Biochemist: The target is a gamma-glutamylcyclotransferase family protein from Bacillaceae: MNKHLVFVYGTLRANQGNHHFLRTASIIAQHSWTTGKLYNVGCGYPAMTLEHGSKVYGELYKVSDEVLVQLDMLEDYQKDNLENGLYDRTVRTVYTNDQVHDAILYFFTMEQVKFLRQIKSGDWVADQSKGHRL

The starting design is a 78-residue minibinder: NKEIEATEKRIEELEKQLLKVLEQIEEVEQFLKKSSSAAGIRMARMMMRGLMTKAKQLMKMLRKERAKLRKLKAAANQ

Computed backbone of the complex, before any changes:
Amino acid sequence: MNKHLVFVYGTLRANQGNHHFLRTASIIAQHSWTTGKLYNVGCGYPAMTLEHGSKVYGELYKVSDEVLVQLDMLEDYQKDNLENGLYDRTVRTVYTNDQVHDAILYFFTMEQVKFLRQIKSGDWVADQSKGHRL
Amino acid sequence: NKEIEATEKRIEELEKQLLKVLEQIEEVEQFLKKSSSAAGIRMARMMMRGLMTKAKQLMKMLRKERAKLRKLKAAANQ
């Protein structure tokens, strides 16, 4: 049963390399955004921060408990041992055309983005469509 | 505090290593943009996977050391 609302902005998006994790999910919005800044990790995936002053664009899905566990594993989110994981997880306000949602998303801290280049557009898919073969 | 200083030094070393790996990833990306050779592209993608694994390892090690430093500083201030 799909019961968790998840905002995805990187490799989980449609036509991206990890989208298959969402094959049983319900799509809620193809176009959504939240407040934050998007960074290129330099490894074929992005990370966002919770900083003010920009938007991060993505997609909104409703997922089961089982899928959420799989996403936590993919993002290396370790609830009881944050320092041993890679991404943190939180709930944030996410906007669609005419609705507002509270959705789960994965993010980096400011320390984790210290050396990373910002994707100023806030749109991973648009940035990747510039012809990169990675 | 000697333990704080040692942890700060370890963080600085890990940051240097991560920067080097990120620079190497950028160099491989530039090679892929310019390459027309199928063999060259295959070699670069294999190299890229190794660099990405190393970058992830370094990011996780940094997170652990930074958490350790915060705990040490909090304890020193009590």

Where do the two meet?

Structural biologist: Every structure and outcome here is a computer prediction, with nothing measured in a lab. The binder's two helices lie against a surface made largely of loops. On the target, one stretch runs from Val41 to Tyr45, another from Leu82 to Asp88, with Asp76 nearby, and a third from Phe108 to Arg117. The site mixes hydrophobic side chains with charged ones, most of the latter acidic.

Biochemist: The first step is K56E+K64N, both in the binder's second helix. What happens?

Structural biologist: Predicted affinity decreases sharply, and the model can no longer place the binder reliably. In the starting design, Lys56 rests against the target's Leu86, while Lys64 only grazes its Glu83 and Asn84. Removing two positive charges and adding a negative one plausibly suits this acidic region poorly, though I cannot separate the two swaps. The starting design remains the current lead.

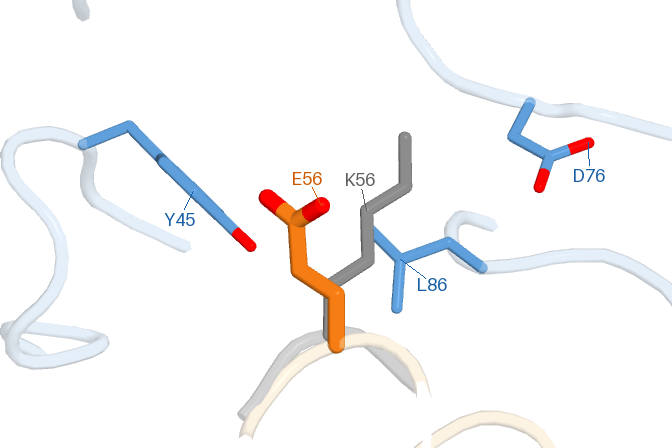
K56E is shown with the variant laid onto the earlier design's pose, the old side chain in gray, the new one in orange, and the target's Tyr45, Asp76 and Leu86 in blue. In every panel, a dashed line is a polar contact in that particular model; only those that persist from model to model count as bonds in the text.

Biochemist: What about R70P, farther along that helix?

Structural biologist: It is predicted to impair binding severely, so it is dropped. The binder's Arg70 forms a salt bridge with the target's Glu111, whereas the proline variant has no dependable pose. Besides lacking the charge, proline has no backbone NH for a helical hydrogen bond, so a distorted helix is a likely cause.

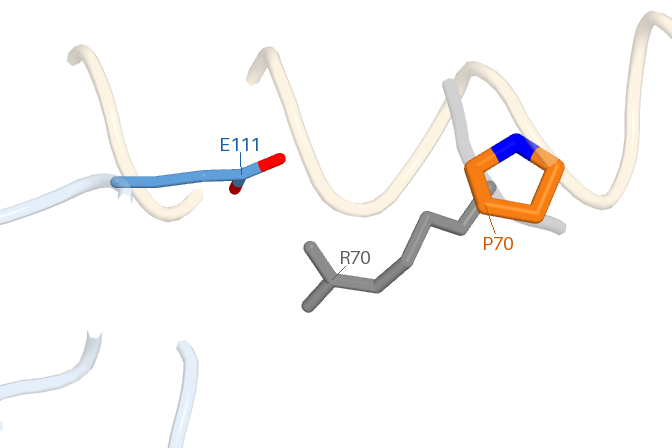
R70P is shown with the target's Glu111.

Biochemist: And K60R, also in the second helix?

Structural biologist: Predicted affinity is lower, and lysine stays. The binder's Lys60 pairs with the target's Asp76 and lies against its Gly85. Arginine keeps the salt bridge but loses the glycine contact. I infer that its broad, flat guanidinium group fits less well beside this loop, even with the same charge.

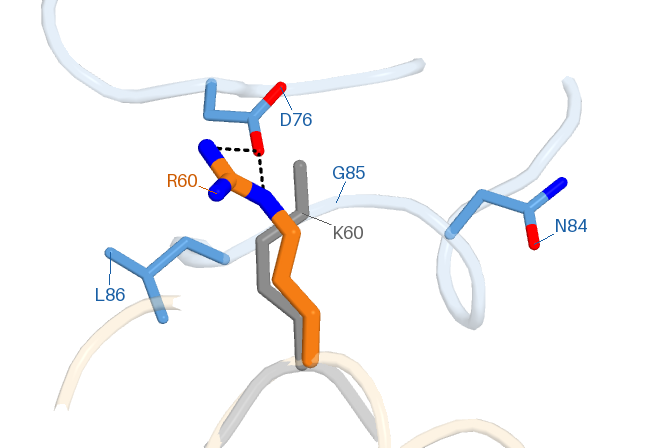
K60R is shown with the target's Asp76, Asn84, Gly85 and Leu86.

Biochemist: How does K60N fare at the same position?

Structural biologist: By the model, that variant is far less likely to bind than the current lead, and it is discarded. There is no trustworthy pose to inspect, but asparagine is short and neutral and cannot form a salt bridge with the target's Asp76. The two swaps together suggest that lysine supplies both a useful charge and a suitably slender shape.

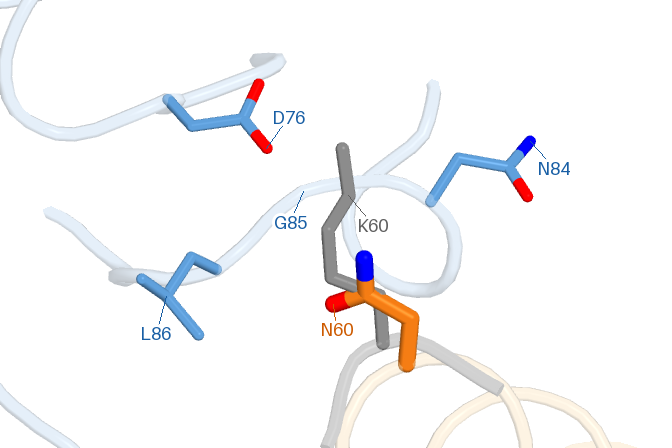
K60N is shown with the target's Asp76, Asn84, Gly85 and Leu86.

Biochemist: What does M59F do, one residue earlier?

Structural biologist: The modelled interface improves, and this becomes the current lead. Like the methionine, the binder's Phe59 sits against the target's Val41 and Leu86. Since the partners are the same, the rigid aromatic ring may simply fill that hydrophobic space better. Elsewhere, the binder's Lys64 gains a hydrogen bond to the target's Asn84.

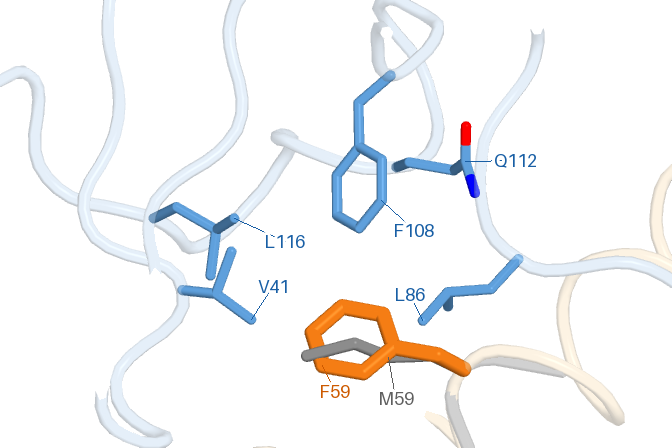
M59F is shown with the target's Val41, Leu86, Phe108, Gln112 and Leu116.

Biochemist: Over in the first helix, what comes of K33R?

Structural biologist: Predicted affinity is about the same, and the swap is not kept. The binder's Lys33 just brushes the target's Arg133, and arginine finds no lasting partner. This looks like an exchange of similar residues at the edge of the site.

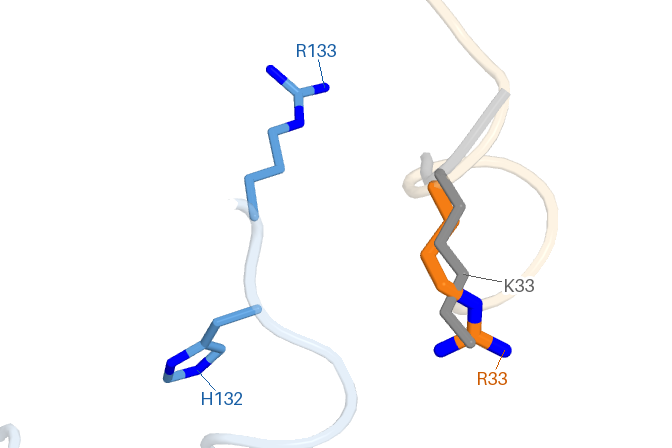
K33R is shown with the target's His132 and Arg133.

Biochemist: And E15V+E29L, both in that helix?

Structural biologist: The modelled interface deteriorates greatly, leaving the binder's placement uncertain. In the current lead, Glu15 lies against the target's Lys114 and Phe115 and forms a salt bridge with that lysine, while Glu29 touches the target's Leu134. Valine cannot replace the ion pair, and it favors a helix less than glutamate does. That may explain the loss, but either swap could be responsible. Both glutamates stay.

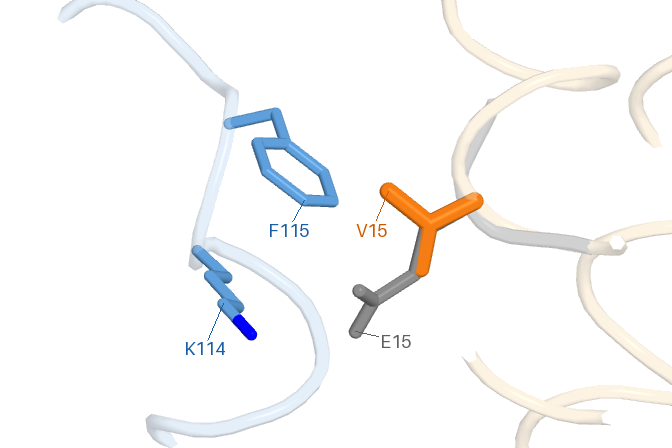
E15V is shown with the target's Lys114 and Phe115, the variant laid onto the earlier design's pose.

Biochemist: Back in the second helix, how does A55K do?

Structural biologist: It is predicted to impair binding, so the current lead is unchanged. The binder's Ala55 hardly reaches the target's Cys43. Lysine extends to the target's Val41 and Tyr45, making hydrogen bonds to the Val41 and Gly42 backbone and to Tyr45. The binder's Leu22 also picks up the target's Leu116, and its Ile25 meets the target's Gly42 and Cys43. These added contacts do not explain the decline.

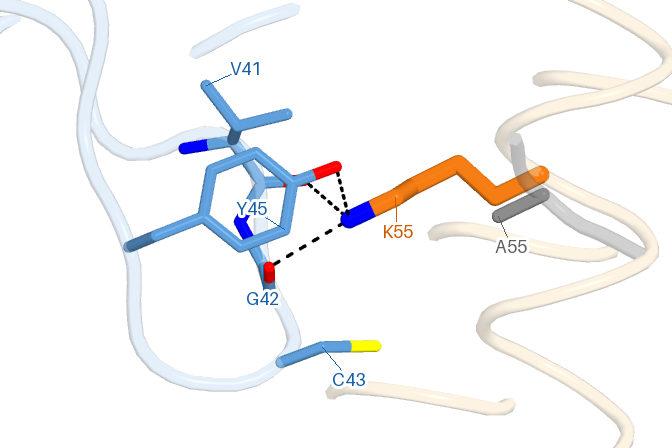
A55K is shown with the target's Val41, Gly42, Cys43 and Tyr45.

Biochemist: What about L19V+M52D, one swap in each helix?

Structural biologist: Predicted affinity increases, and both join M59F in the current lead. The binder's Val19 keeps the contact leucine has with the target's Phe115. Its Asp52 touches the target's Cys43, as methionine does, but also meets Tyr45 and hydrogen bonds to it. A carboxylate is a good acceptor for a tyrosine hydroxyl, though neither swap can take the credit alone.

Other contacts shift too. The binder's Leu22 settles against the target's Phe115 and Leu116, and its Ile25 against Gly42. Meanwhile, its Lys60 and Arg63 lose hydrogen bonds to the target's backbone at Asn84 and Leu86, respectively.

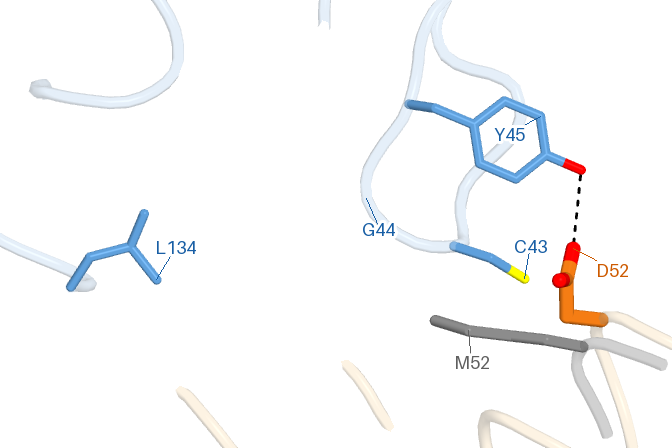
M52D is shown with the target's Cys43, Gly44, Tyr45 and Leu134.

Biochemist: The next step is G50R+E65Q, in the second helix. What is the result?

Structural biologist: The modelled interface is essentially unchanged. Neither position engages the target consistently, before or after, which probably explains why changes in size and charge pass unnoticed. Neither swap is carried forward.

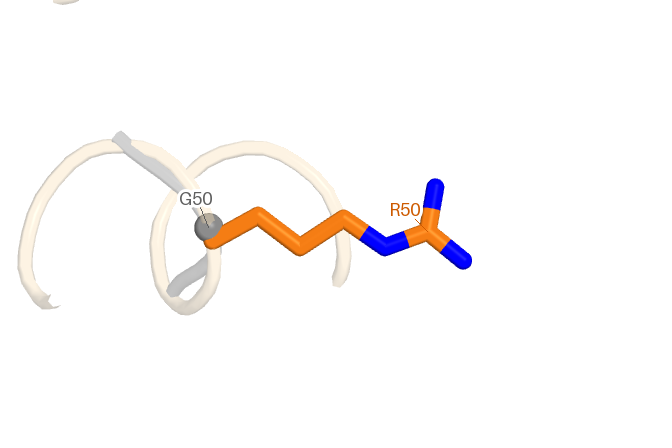
G50R is shown with no target residue near enough to draw.

Biochemist: How does K33R behave on this version of the current lead?

Structural biologist: Again, predicted affinity hardly moves. Here the binder's Lys33 has no stable partner, and arginine only skims the target's His132 and Arg133. Such a glancing approach seems to add little, and lysine stays.

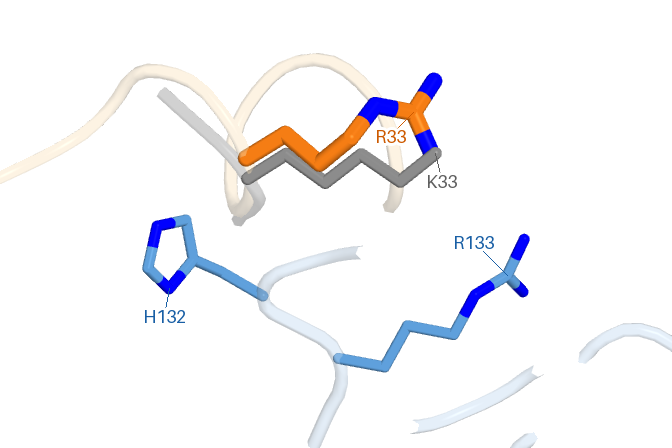
K33R is shown with the target's His132 and Arg133.

Biochemist: And V19I, in the first helix?

Structural biologist: By the model, it is about as likely to bind, so the binder keeps Val19. Both side chains lean on the target's Phe115, as the original leucine does. The ring appears to accept several aliphatic partners, with no evident benefit from isoleucine's extra carbon.

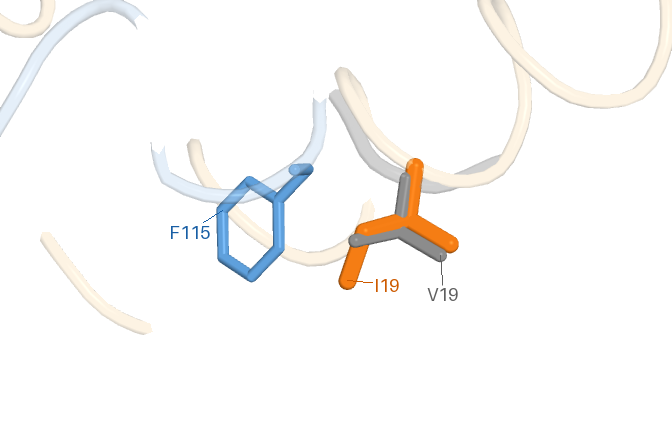
V19I is shown with the target's Phe115.

Biochemist: What does E26Q do, two turns along?

Structural biologist: Predicted affinity stays roughly level, and the swap is left out. The binder's Glu26 forms a salt bridge with the target's Arg117, while glutamine holds no steady contact. That bridge apparently contributes little, perhaps because water solvates the separate charges nearly as well as they stabilize each other.

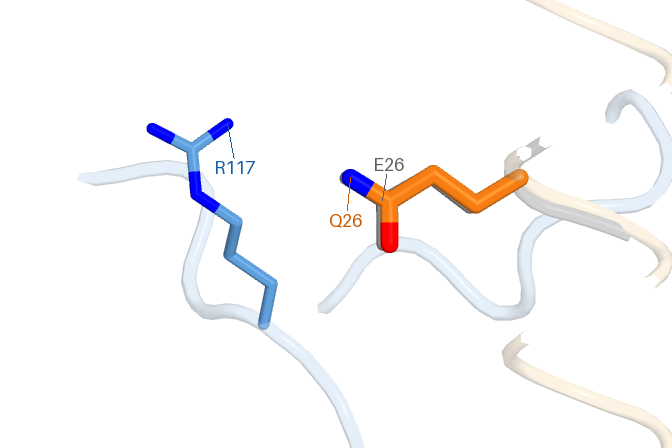
E26Q is shown with the target's Arg117.

Biochemist: What happens with A55K on the current lead as it now stands?

Structural biologist: This time it is predicted to improve binding, and it is carried forward. The binder's Ala55 has no persistent contact here. Lys55 lies against the target's Val41 and hydrogen bonds to the Val41 and Gly42 backbone and to Tyr45, much as in the earlier attempt. The binder's Glu29 also gains a hydrogen bond to the target's Cys43 backbone.

The two backgrounds differ only by L19V+M52D. The binder's Asp52 is about one helical turn from Lys55, so my inference is that it offsets the lysine's charge and helps position it, which methionine cannot do. Nearly identical contacts can accompany opposite outcomes when the surroundings change.

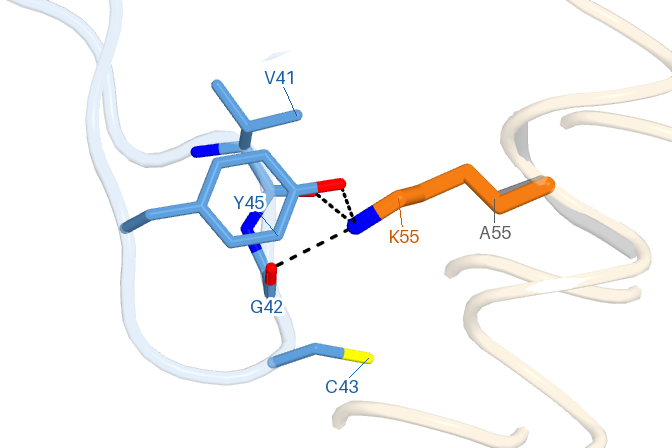
A55K is shown with the target's Val41, Gly42, Cys43 and Tyr45.

Biochemist: How about K16E+R70K, one in each helix?

Structural biologist: There is no appreciable change in predicted affinity, and the pair is not adopted. Binder position 16 stays clear of the target either way. Lys70 scarcely reaches the target's Glu111, so the arginine's salt bridge is gone, and the binder's Lys64 loses its packing against the target's Asn84. Tolerating the loss of that bridge suggests that the trouble with R70P lies mainly in proline's effect on the helix.

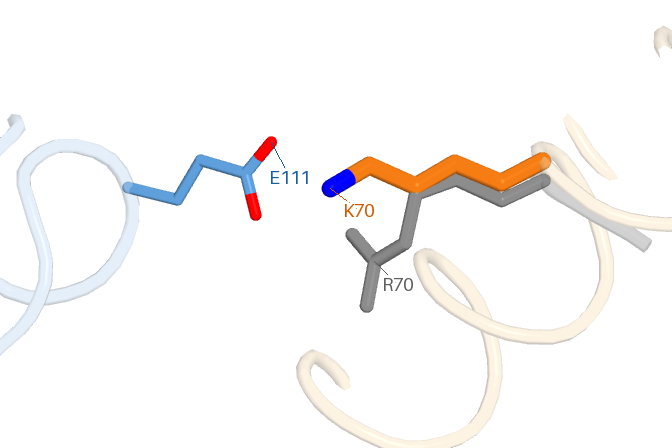
R70K is shown with the target's Glu111.

Biochemist: What follows from L22A+I25V, in the first helix?

Structural biologist: The modelled interface deteriorates, and the current lead stands. The binder's Leu22 covers the target's Phe115 and Leu116, contacts that alanine loses. Its Ile25 touches the target's Gly42 and Cys43, while valine retains only Cys43. The binder's Phe59 also parts from the target's Leu116. Shortening both side chains probably loosens the hydrophobic packing, although their shares in the loss are unknown.

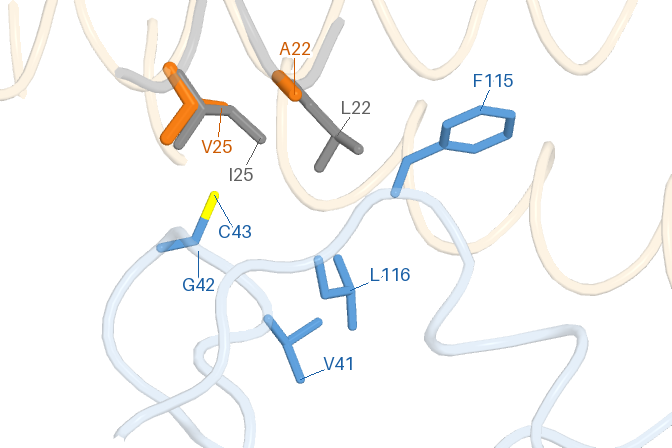
L22A+I25V is shown with the target's Val41, Gly42, Cys43, Phe115 and Leu116.

Biochemist: And A38S+K64R, in the second helix?

Structural biologist: Predicted binding is much the same, so neither is retained. Binder position 38 has no regular partner as alanine or serine. Arg64 preserves the lysine's contact with the target's Glu83 and its hydrogen bond to Asn84, though not the packing against Asn84. Either long, basic side chain seems adequate there.

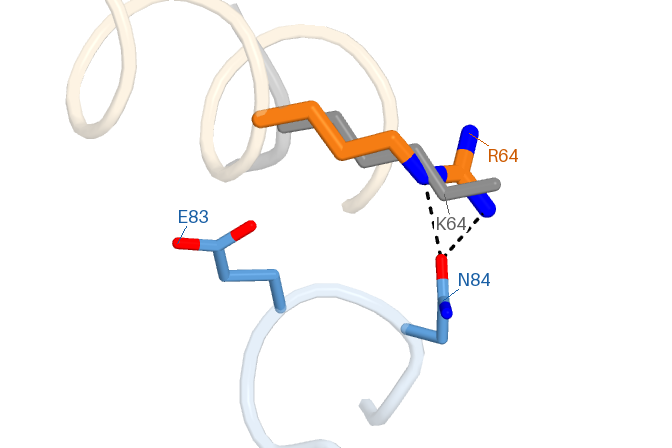
K64R is shown with the target's Glu83 and Asn84.

Biochemist: What does L32K do, late in the first helix?

Structural biologist: The modelled interface is neither better nor worse to any clear degree, and leucine stays. Neither side chain maintains contact with the target, which may be why trading a hydrophobic residue for a charged one matters so little.

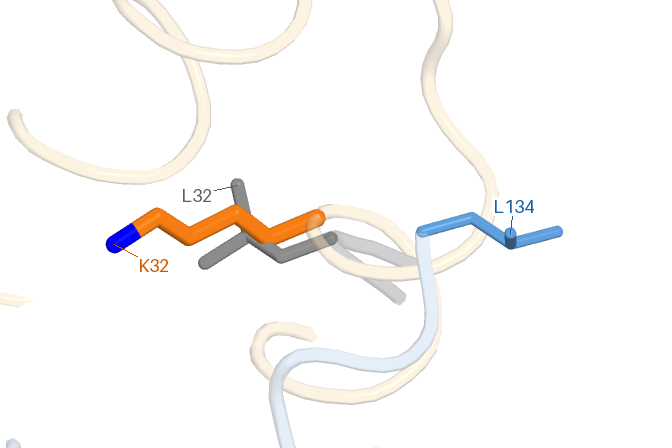
L32K is shown with the target's Leu134.

Biochemist: And E15R, earlier in that helix?

Structural biologist: Predicted affinity decreases, and the swap is rejected. Arginine still touches the target's Phe115, but loses the glutamate's packing and salt bridge with Lys114. Across the binder, Phe59 loses the target's Leu116, while Arg66 and Arg70 lose their backbone hydrogen bond and salt bridge, respectively, with the target's Glu111. Repulsion from Lys114 may shift this end of the binder. A preference for an acid at position 15 also fits the E15V+E29L result.

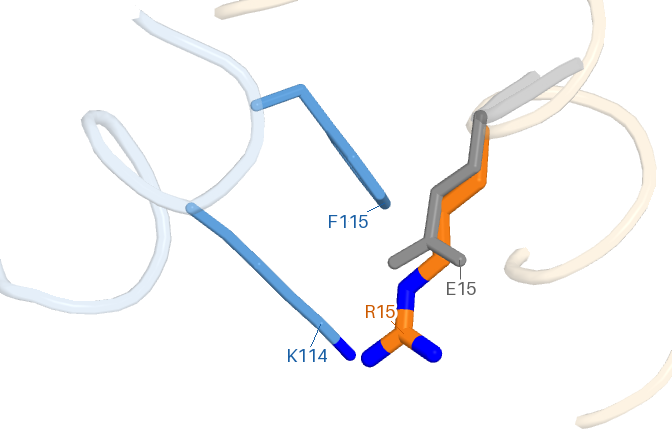
E15R is shown with the target's Lys114 and Phe115.

Biochemist: Which design comes out best overall?

Structural biologist: The one carrying L19V+M52D+A55K+M59F. Its predicted affinity is far higher than the starting design's, and the model is confident in its interface. Its sequence is: NKEIEATEKRIEELEKQLVKVLEQIEEVEQFLKKSSSAAGIRMARMMMRGLDTKKKQLFKMLRKERAKLRKLKAAANQ

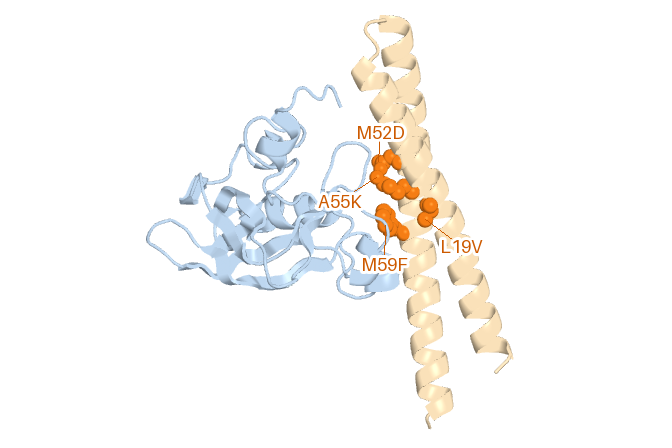
The whole final complex is shown with the target in pale blue, the binder in pale orange, and the side chains that differ from the start as orange spheres.

Biochemist: So what does this target want from a binder?

Structural biologist: The predictions favor a well-filled hydrophobic center. That means phenylalanine at binder position 59, against the target's Val41, Leu86, Phe108 and Leu116, and an aliphatic residue at 19 for its Phe115. Bulky aliphatic residues at 22 and 25, tested only together, cover the target's Phe115, Leu116, Gly42 and Cys43.

Around that center, they favor glutamate at binder position 15 for the target's Lys114 and lysine at 60 for its Asp76. Aspartate at 52 and lysine at 55 engage the target's loop from Val41 to Tyr45, but that lysine helps only with L19V+M52D present. Basic residues at 56 and 64 look worth keeping as a pair. The binder's Arg63 bridges to the target's Asp88 and bonds to nearby backbone, though no swap tests it. The salt bridges from positions 26 and 70 appear dispensable, and swaps away from the interface offer little.

The predictions argue against proline at 70 in the second helix, reversing the charge at 15, replacing Lys60 with arginine or asparagine, trimming 22 and 25 together, and stripping positive charge from the face that meets the target's Asp76 and Glu83.